Q: What surface does this minibinder cover on its target, a DUF1499 domain-containing protein from Planctomycetia?

Target: MNTLLASCPDKPNCVSSQATRAEQAMPPLHFSGDHPQALEAVVTLLSSMPRVKLVERQANSLHFTFTSLVLRFVDDVEFAIAPDTQLLHFRSASRLGYSDLGANRKRMTMLCEQLCQQGIFTLAPAPQTS

Starting binder: SLPKFAKDFPSELSDLVRDVHVLNEMIEAEKKKKNASQKEIKRLQRIIKDAIKEFFRIMGKRYLAAKAEDQ

A: Its first helix lies across a hydrophobic stretch of the target, including V70, L71 and F73, and the polar side chains of R51, S68, D75, S94, K106 and R107. The structures and binding effects here are all computed; none of these binders has been made or tested.

Q: Binder R18 forms a salt bridge with target D75, hydrogen-bonds to S94 and rests against F73, D100 and A103. Binder I47 grazes target V70. Tell me whether R18→H + I47→D gains or loses affinity.

A: It loses predicted affinity, so the starting design remains the incumbent. No reliable pose emerges. Histidine, shorter and mostly neutral, probably cannot replace arginine at target D75, though either edit could contribute.

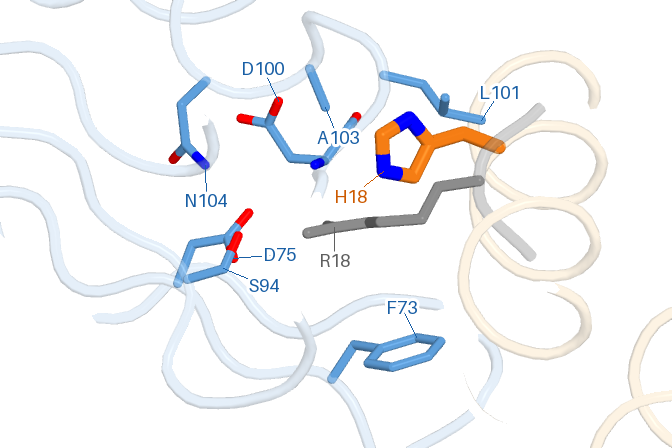
R18→H near target D75 and S94, with the old side chain gray, the new one orange and target residues blue. Dashes in these pictures mark polar contacts in a single prediction; some don't hold up in repeat predictions, and the text doesn't count them.

Q: Binder V22 sits against target L71 and F73. Predict the consequence of V22→Y for target engagement.

A: Stronger engagement is predicted, and this variant becomes the incumbent. Tyrosine gives up target L71, keeps F73 and hydrogen-bonds to the backbone of S99. In this pose, the reach of its hydroxyl probably helps.

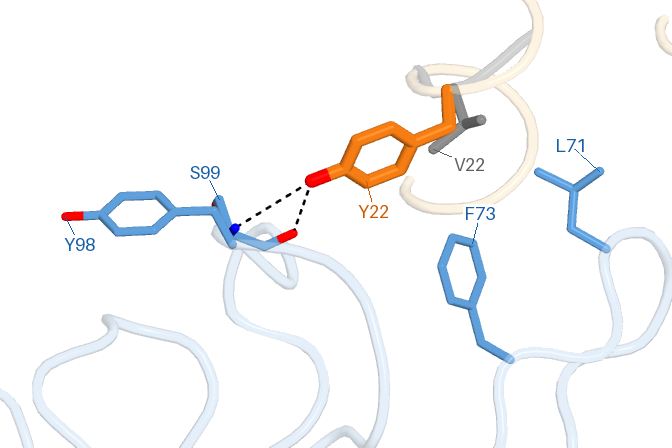
V22→Y among target L71, F73, Y98 and S99.

Q: Binder E12 only brushes target P50 and R51 in the incumbent. Would E12→D be worth keeping?

A: No, modelled binding declines. D12 makes a salt bridge with target R51, binder S14 meets target A103, and binder D19 bonds to the backbone of target L69, while binder K7 leaves target Q114. These mostly favorable changes do not explain the decline.

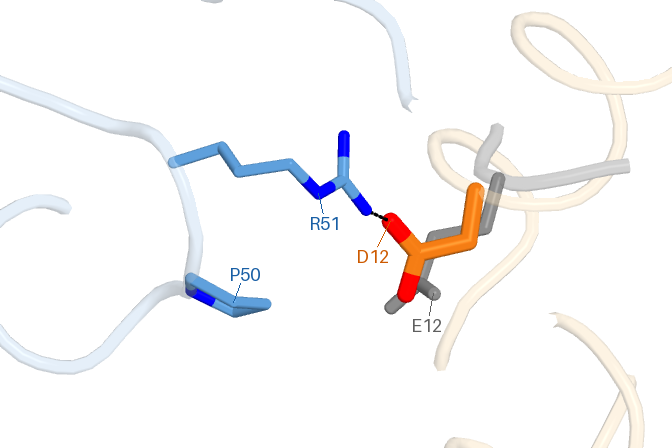
E12→D beside target P50 and R51.

Q: Binder D15 pairs with target R107 but lies near the like-charged D75. Binder E12 skims target P50 and R51, and binder A51 skims target V70. Does E12→I + D15→N + A51→W bind more strongly than the incumbent?

A: No, predicted binding weakens greatly, with no dependable pose. Removing two acids near target arginines may hurt, as may the bulk of tryptophan, but the effects cannot be separated.

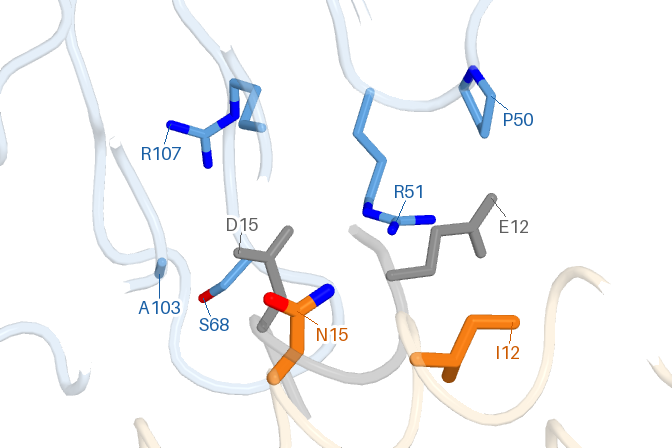
D15→N and E12→I with target R51, S68 and R107.

Q: Binder R18 holds target D75 and S94, binder Y22 meets target F73 and S99, and binder I47 grazes target V70. Does R18→K + Y22→E + I47→L gain or lose affinity?

A: It loses a great deal of computed affinity, and its placement is uncertain. Lysine keeps the charge but lacks arginine's flat array of hydrogen-bond donors, while glutamate replaces an aromatic ring with a charge beside target F73. Either could be costly.

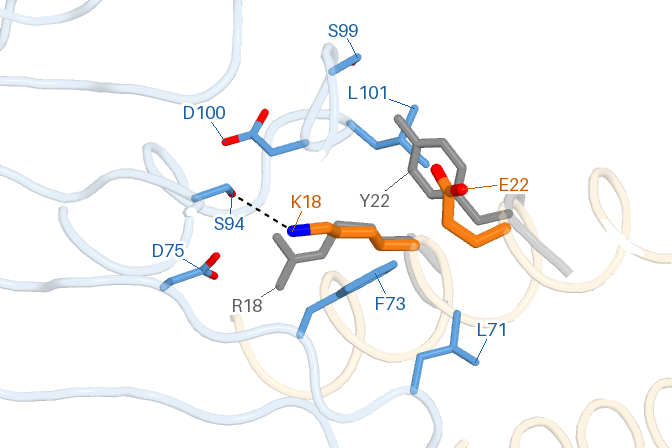
R18→K and Y22→E near target F73, D75, S94 and S99.

Q: Predict the consequence of E12→K + D15→N + Y22→W. The old residues lie, respectively, at the edge of target R51, paired with R107, and against F73 and S99.

A: Much weaker engagement is expected, without a trustworthy pose. Lysine may repel target R51, asparagine cannot form a salt bridge, and tryptophan lacks tyrosine's hydroxyl. No single edit can be blamed.

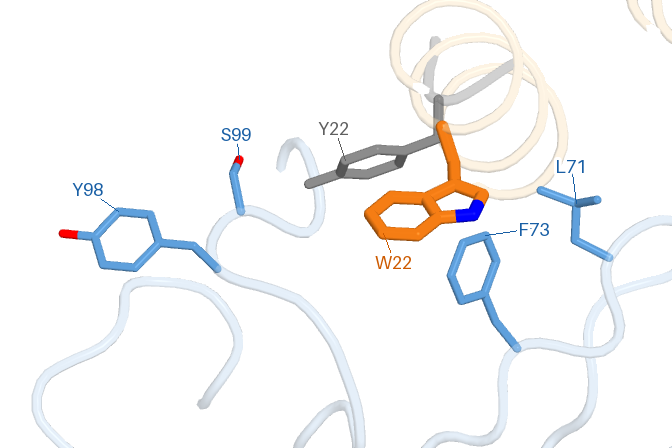
Y22→W with target L71, F73, Y98 and S99.

Q: Binder D19 hydrogen-bonds to target S68 and the backbone of V70 and L71, while binder R62 just reaches target P50. If D19→Y + R62→F were adopted, would it be worth keeping?

A: No, predicted binding declines sharply, and the complex has no convincing arrangement. A large ring probably fits poorly where aspartate tucks against the target loop, although the loss of binder R62 may also matter.

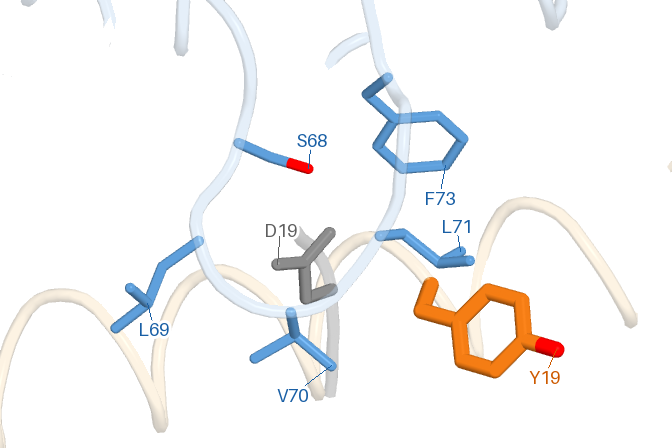
D19→Y beside target S68, V70 and L71.

Q: Binder S11 touches target M110, binder R18 bonds to target D75 and S94, and binder D19 grips target S68 and the adjoining loop. Does S11→D + R18→Y + D19→M bring stronger binding?

A: No, computed binding is far weaker, and the new contacts cannot be trusted. Removing two sets of polar bonds at once is a plausible cause, with the added acid's role unknown.

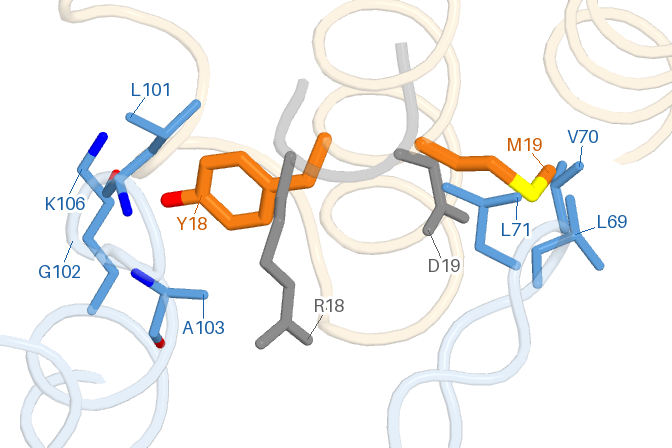
R18→Y and D19→M near target V70, L71, L101 and A103, with the variant laid onto the earlier design's pose.

Q: Binder A51, on the second helix, has only glancing contact with target V70. Tell me whether A51→I gains or loses affinity.

A: It loses affinity in the prediction. Isoleucine does settle against target V70, and binder L16 gains target L69, but binder K7 loses its hydrogen bond to target Q117 and binder S14 leaves target K106. The extra bulk may improve local packing at the expense of contacts farther away.

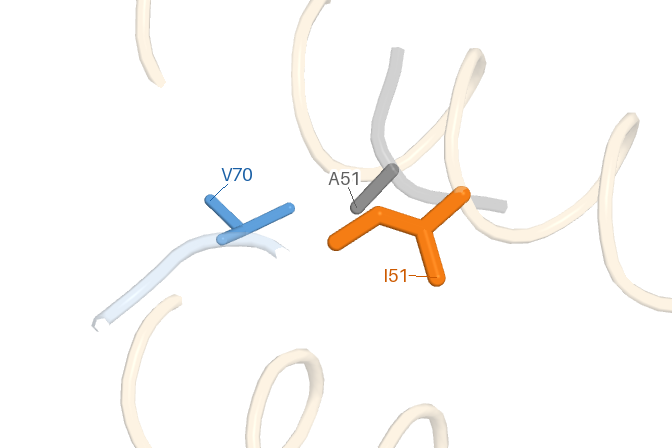
A51→I next to target V70.

Q: Binder P10 has no consistent target contact, and binder E12 still brushes target P50 and R51. What does P10→E + E12→D do to engagement?

A: Much stronger engagement is predicted, and both edits join Y22 in the incumbent. E10 forms a salt bridge with target K106, while D12 forms one with target R51 and touches L69. The pose shifts, bringing binder D15, D19 and Y22 against target S68, F73 and G97, respectively. Binder K7 leaves target Q114 and Q117, and binder S14 stops packing against target K106.

Since E12→D alone is unfavorable, P10→E appears to make the difference, by itself or in cooperation with it. The new charge pair may help, as may removing a proline, which lacks the backbone hydrogen that bonds a helix together.

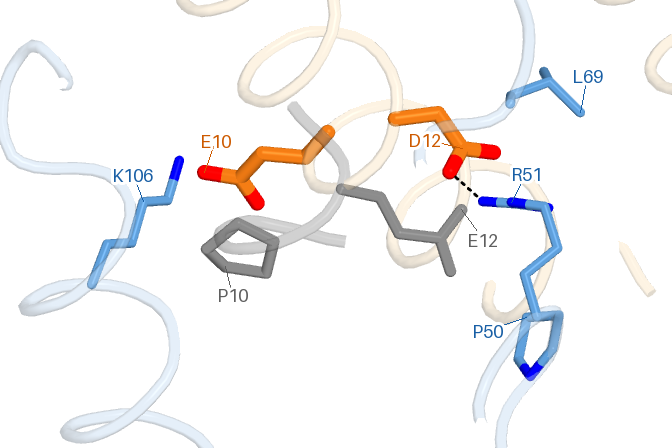
E12→D and P10→E with target R51, L69 and K106.

Q: Binder V20 grazes target L71, and binder I58 leans on target L69. Would V20→A + I58→T be worth adopting?

A: No, modelled binding falls steeply, leaving no reliable pose. Both edits remove hydrophobic bulk, which may uncover target L69 or loosen the binder's own fold.

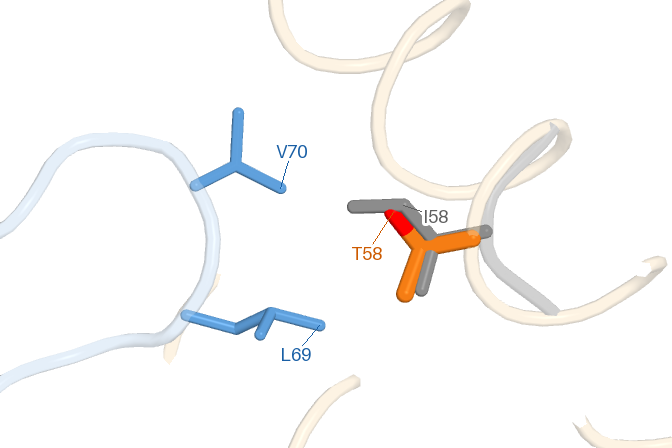
I58→T near target L69 and V70, with the variant laid onto the earlier design's pose.

Q: Binder E10 pairs with target K106, binder R18 bonds to target D75 and S94, and binder E25 hydrogen-bonds to the backbone of target Y98 and S99. Does E10→A + R18→M + E25→N bind more strongly than the incumbent?

A: No, binding is predicted to weaken greatly. A10 and N25 make no lasting contact, and M18 rests on target L101 instead. The lost polar bonds at all three sites probably add up.

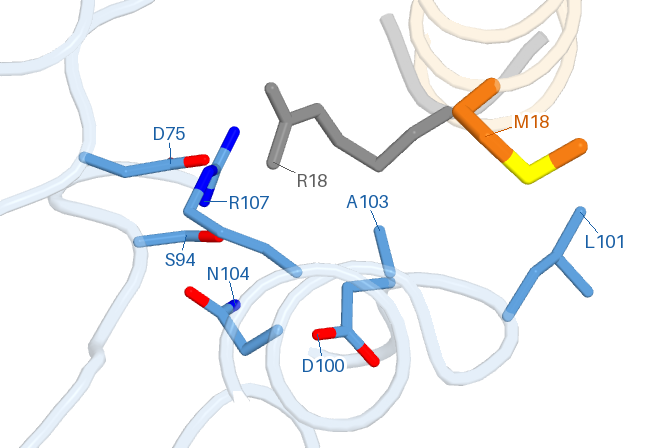
R18→M among target D75, S94, D100 and L101.

Q: Binder H21 lies against target S99 and L101, between binder R18 at target D75 and binder E25 at target Y98. Does R18→N + H21→V + E25→T gain or lose affinity?

A: The computed loss is large. N18 touches target D100 and bonds to its backbone, but misses D75 and S94, while V21 and T25 have no stable partners. These side chains seem too short to span the gap.

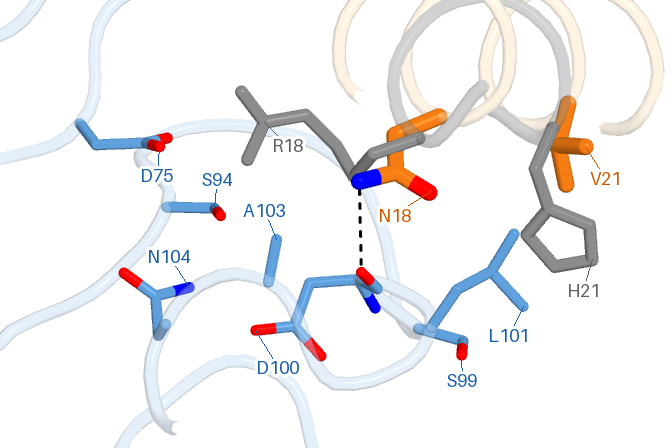
R18→N and H21→V near target D75, S99, D100 and L101.

Q: Binder D15 now rests on target S68, with no bridge to R107. Binder Y22 covers target F73, L96 and G97, with no bond to S99, and binder I47 skims target L71. Predict the consequence of D15→Q + Y22→V + I47→N.

A: Stronger engagement is expected, and all three edits enter the incumbent. Each new residue keeps its predecessor's partners, so the contacts do not explain the gain. Valine may suffice in the shifted pose, and neutral glutamine may suit a site that has lost its salt bridge, but no edit is isolated.

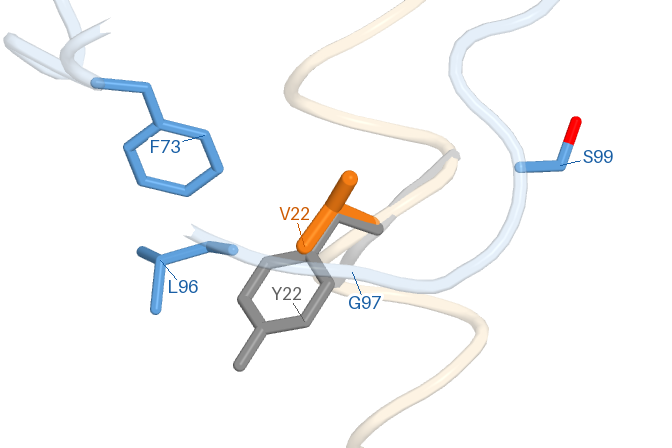
Y22→V with target F73, L96 and G97.

Q: Binder R18 still holds target D75 and S94. Binder D19 bonds to target S68 and touches L71 and F73, while binder V20 grazes target L71. Would R18→E + D19→S + V20→I be worth keeping?

A: No, predicted binding drops heavily, and no credible pose remains. Glutamate would probably repel target D75, and serine may be too short to stand in for aspartate.

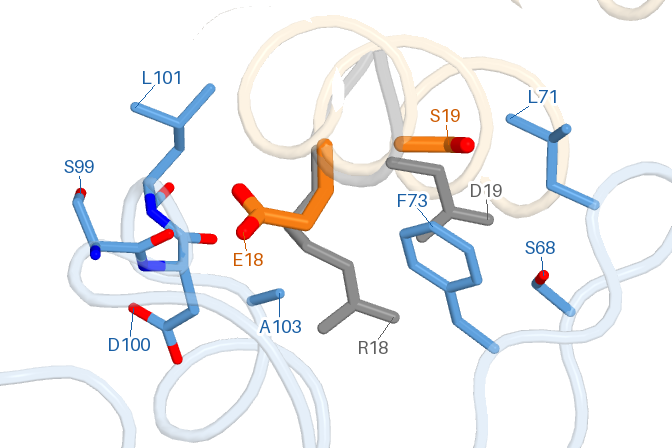
R18→E and D19→S near target S68, F73 and D100, with the variant laid onto the earlier design's pose.

Q: Binder F55 presses against target L69 and V70. Does F55→I bring stronger binding?

A: No, modelled binding is much weaker. I55 has no steady hold on the target. Binder L16 and N47 gain target V70 and L71, respectively, but binder A51 and I58 lose target L71 and L69, and binder R62 moves away from target R51. The broad phenyl ring probably seats the second helix on this hydrophobic loop in a way the smaller, branched isoleucine cannot.

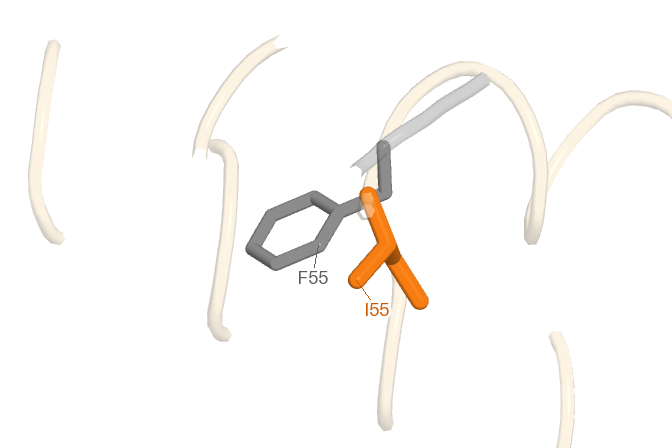
F55→I with the old binder laid onto the new pose and no target residue close enough to draw.

Q: Binder R62 sits near another positive charge, target R51. Tell me whether R62→Y gains or loses affinity.

A: It loses predicted affinity by a wide margin. Y62 finds no regular partner, binder V22 loses target L96 and G97, and binder A51 loses target L71. Those distant losses suggest altered seating, but the local contacts do not explain why removing an apparent repulsion hurts.

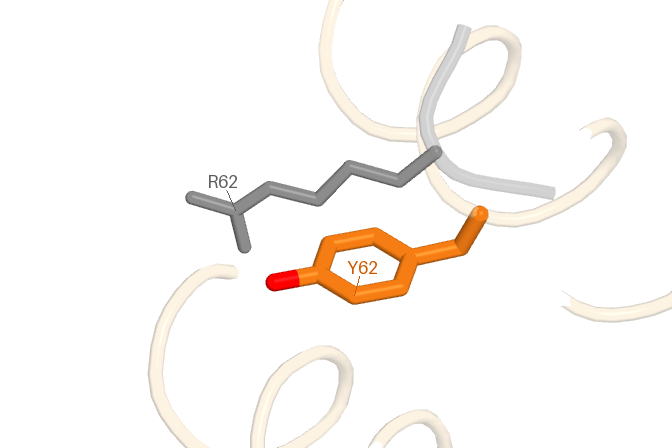
R62→Y with the old binder laid onto the new pose and no target residue near enough to show.

Q: Which design comes out best overall?

A: The incumbent carrying P10→E + E12→D + D15→Q + I47→N, with position 22 back at valine. It is predicted to bind far better than the start, and its interface is modelled with confidence.

Final binder: SLPKFAKDFESDLSQLVRDVHVLNEMIEAEKKKKNASQKEIKRLQRNIKDAIKEFFRIMGKRYLAAKAEDQ

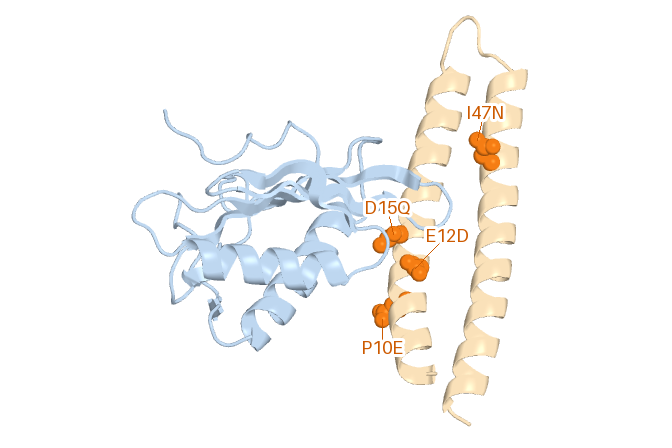
The whole final complex, with the target pale blue, the binder pale orange and side chains that differ from the start as orange spheres.

Q: What does this target want from a binder?

A: The predictions favor a first helix with well-placed polar groups: arginine at 18 for target D75 and S94, and aspartate at 19 for target S68. Every variant replacing either fares worse, though always with other edits present. They also favor binder E10 together with D12, which pairs with target R51. In the final model, however, target K106 bonds to binder S14, so the benefit of E10 need not come from a lasting salt bridge.

Farther along, binder H21 and E25 reach the target loop around S99, and hydrophobic binder V22 and L23 cover target F73. On the second helix, the predictions favor aromatic F55 over target L69 and V70, supported by hydrophobic binder I58, and keeping binder R62 rather than tyrosine.

They argue against shortening the polar anchors, reversing their charges, trimming the hydrophobic cover or enlarging binder A51. An added contact or a removed repulsion can still accompany weaker predicted binding, so each edit is best judged across the whole interface.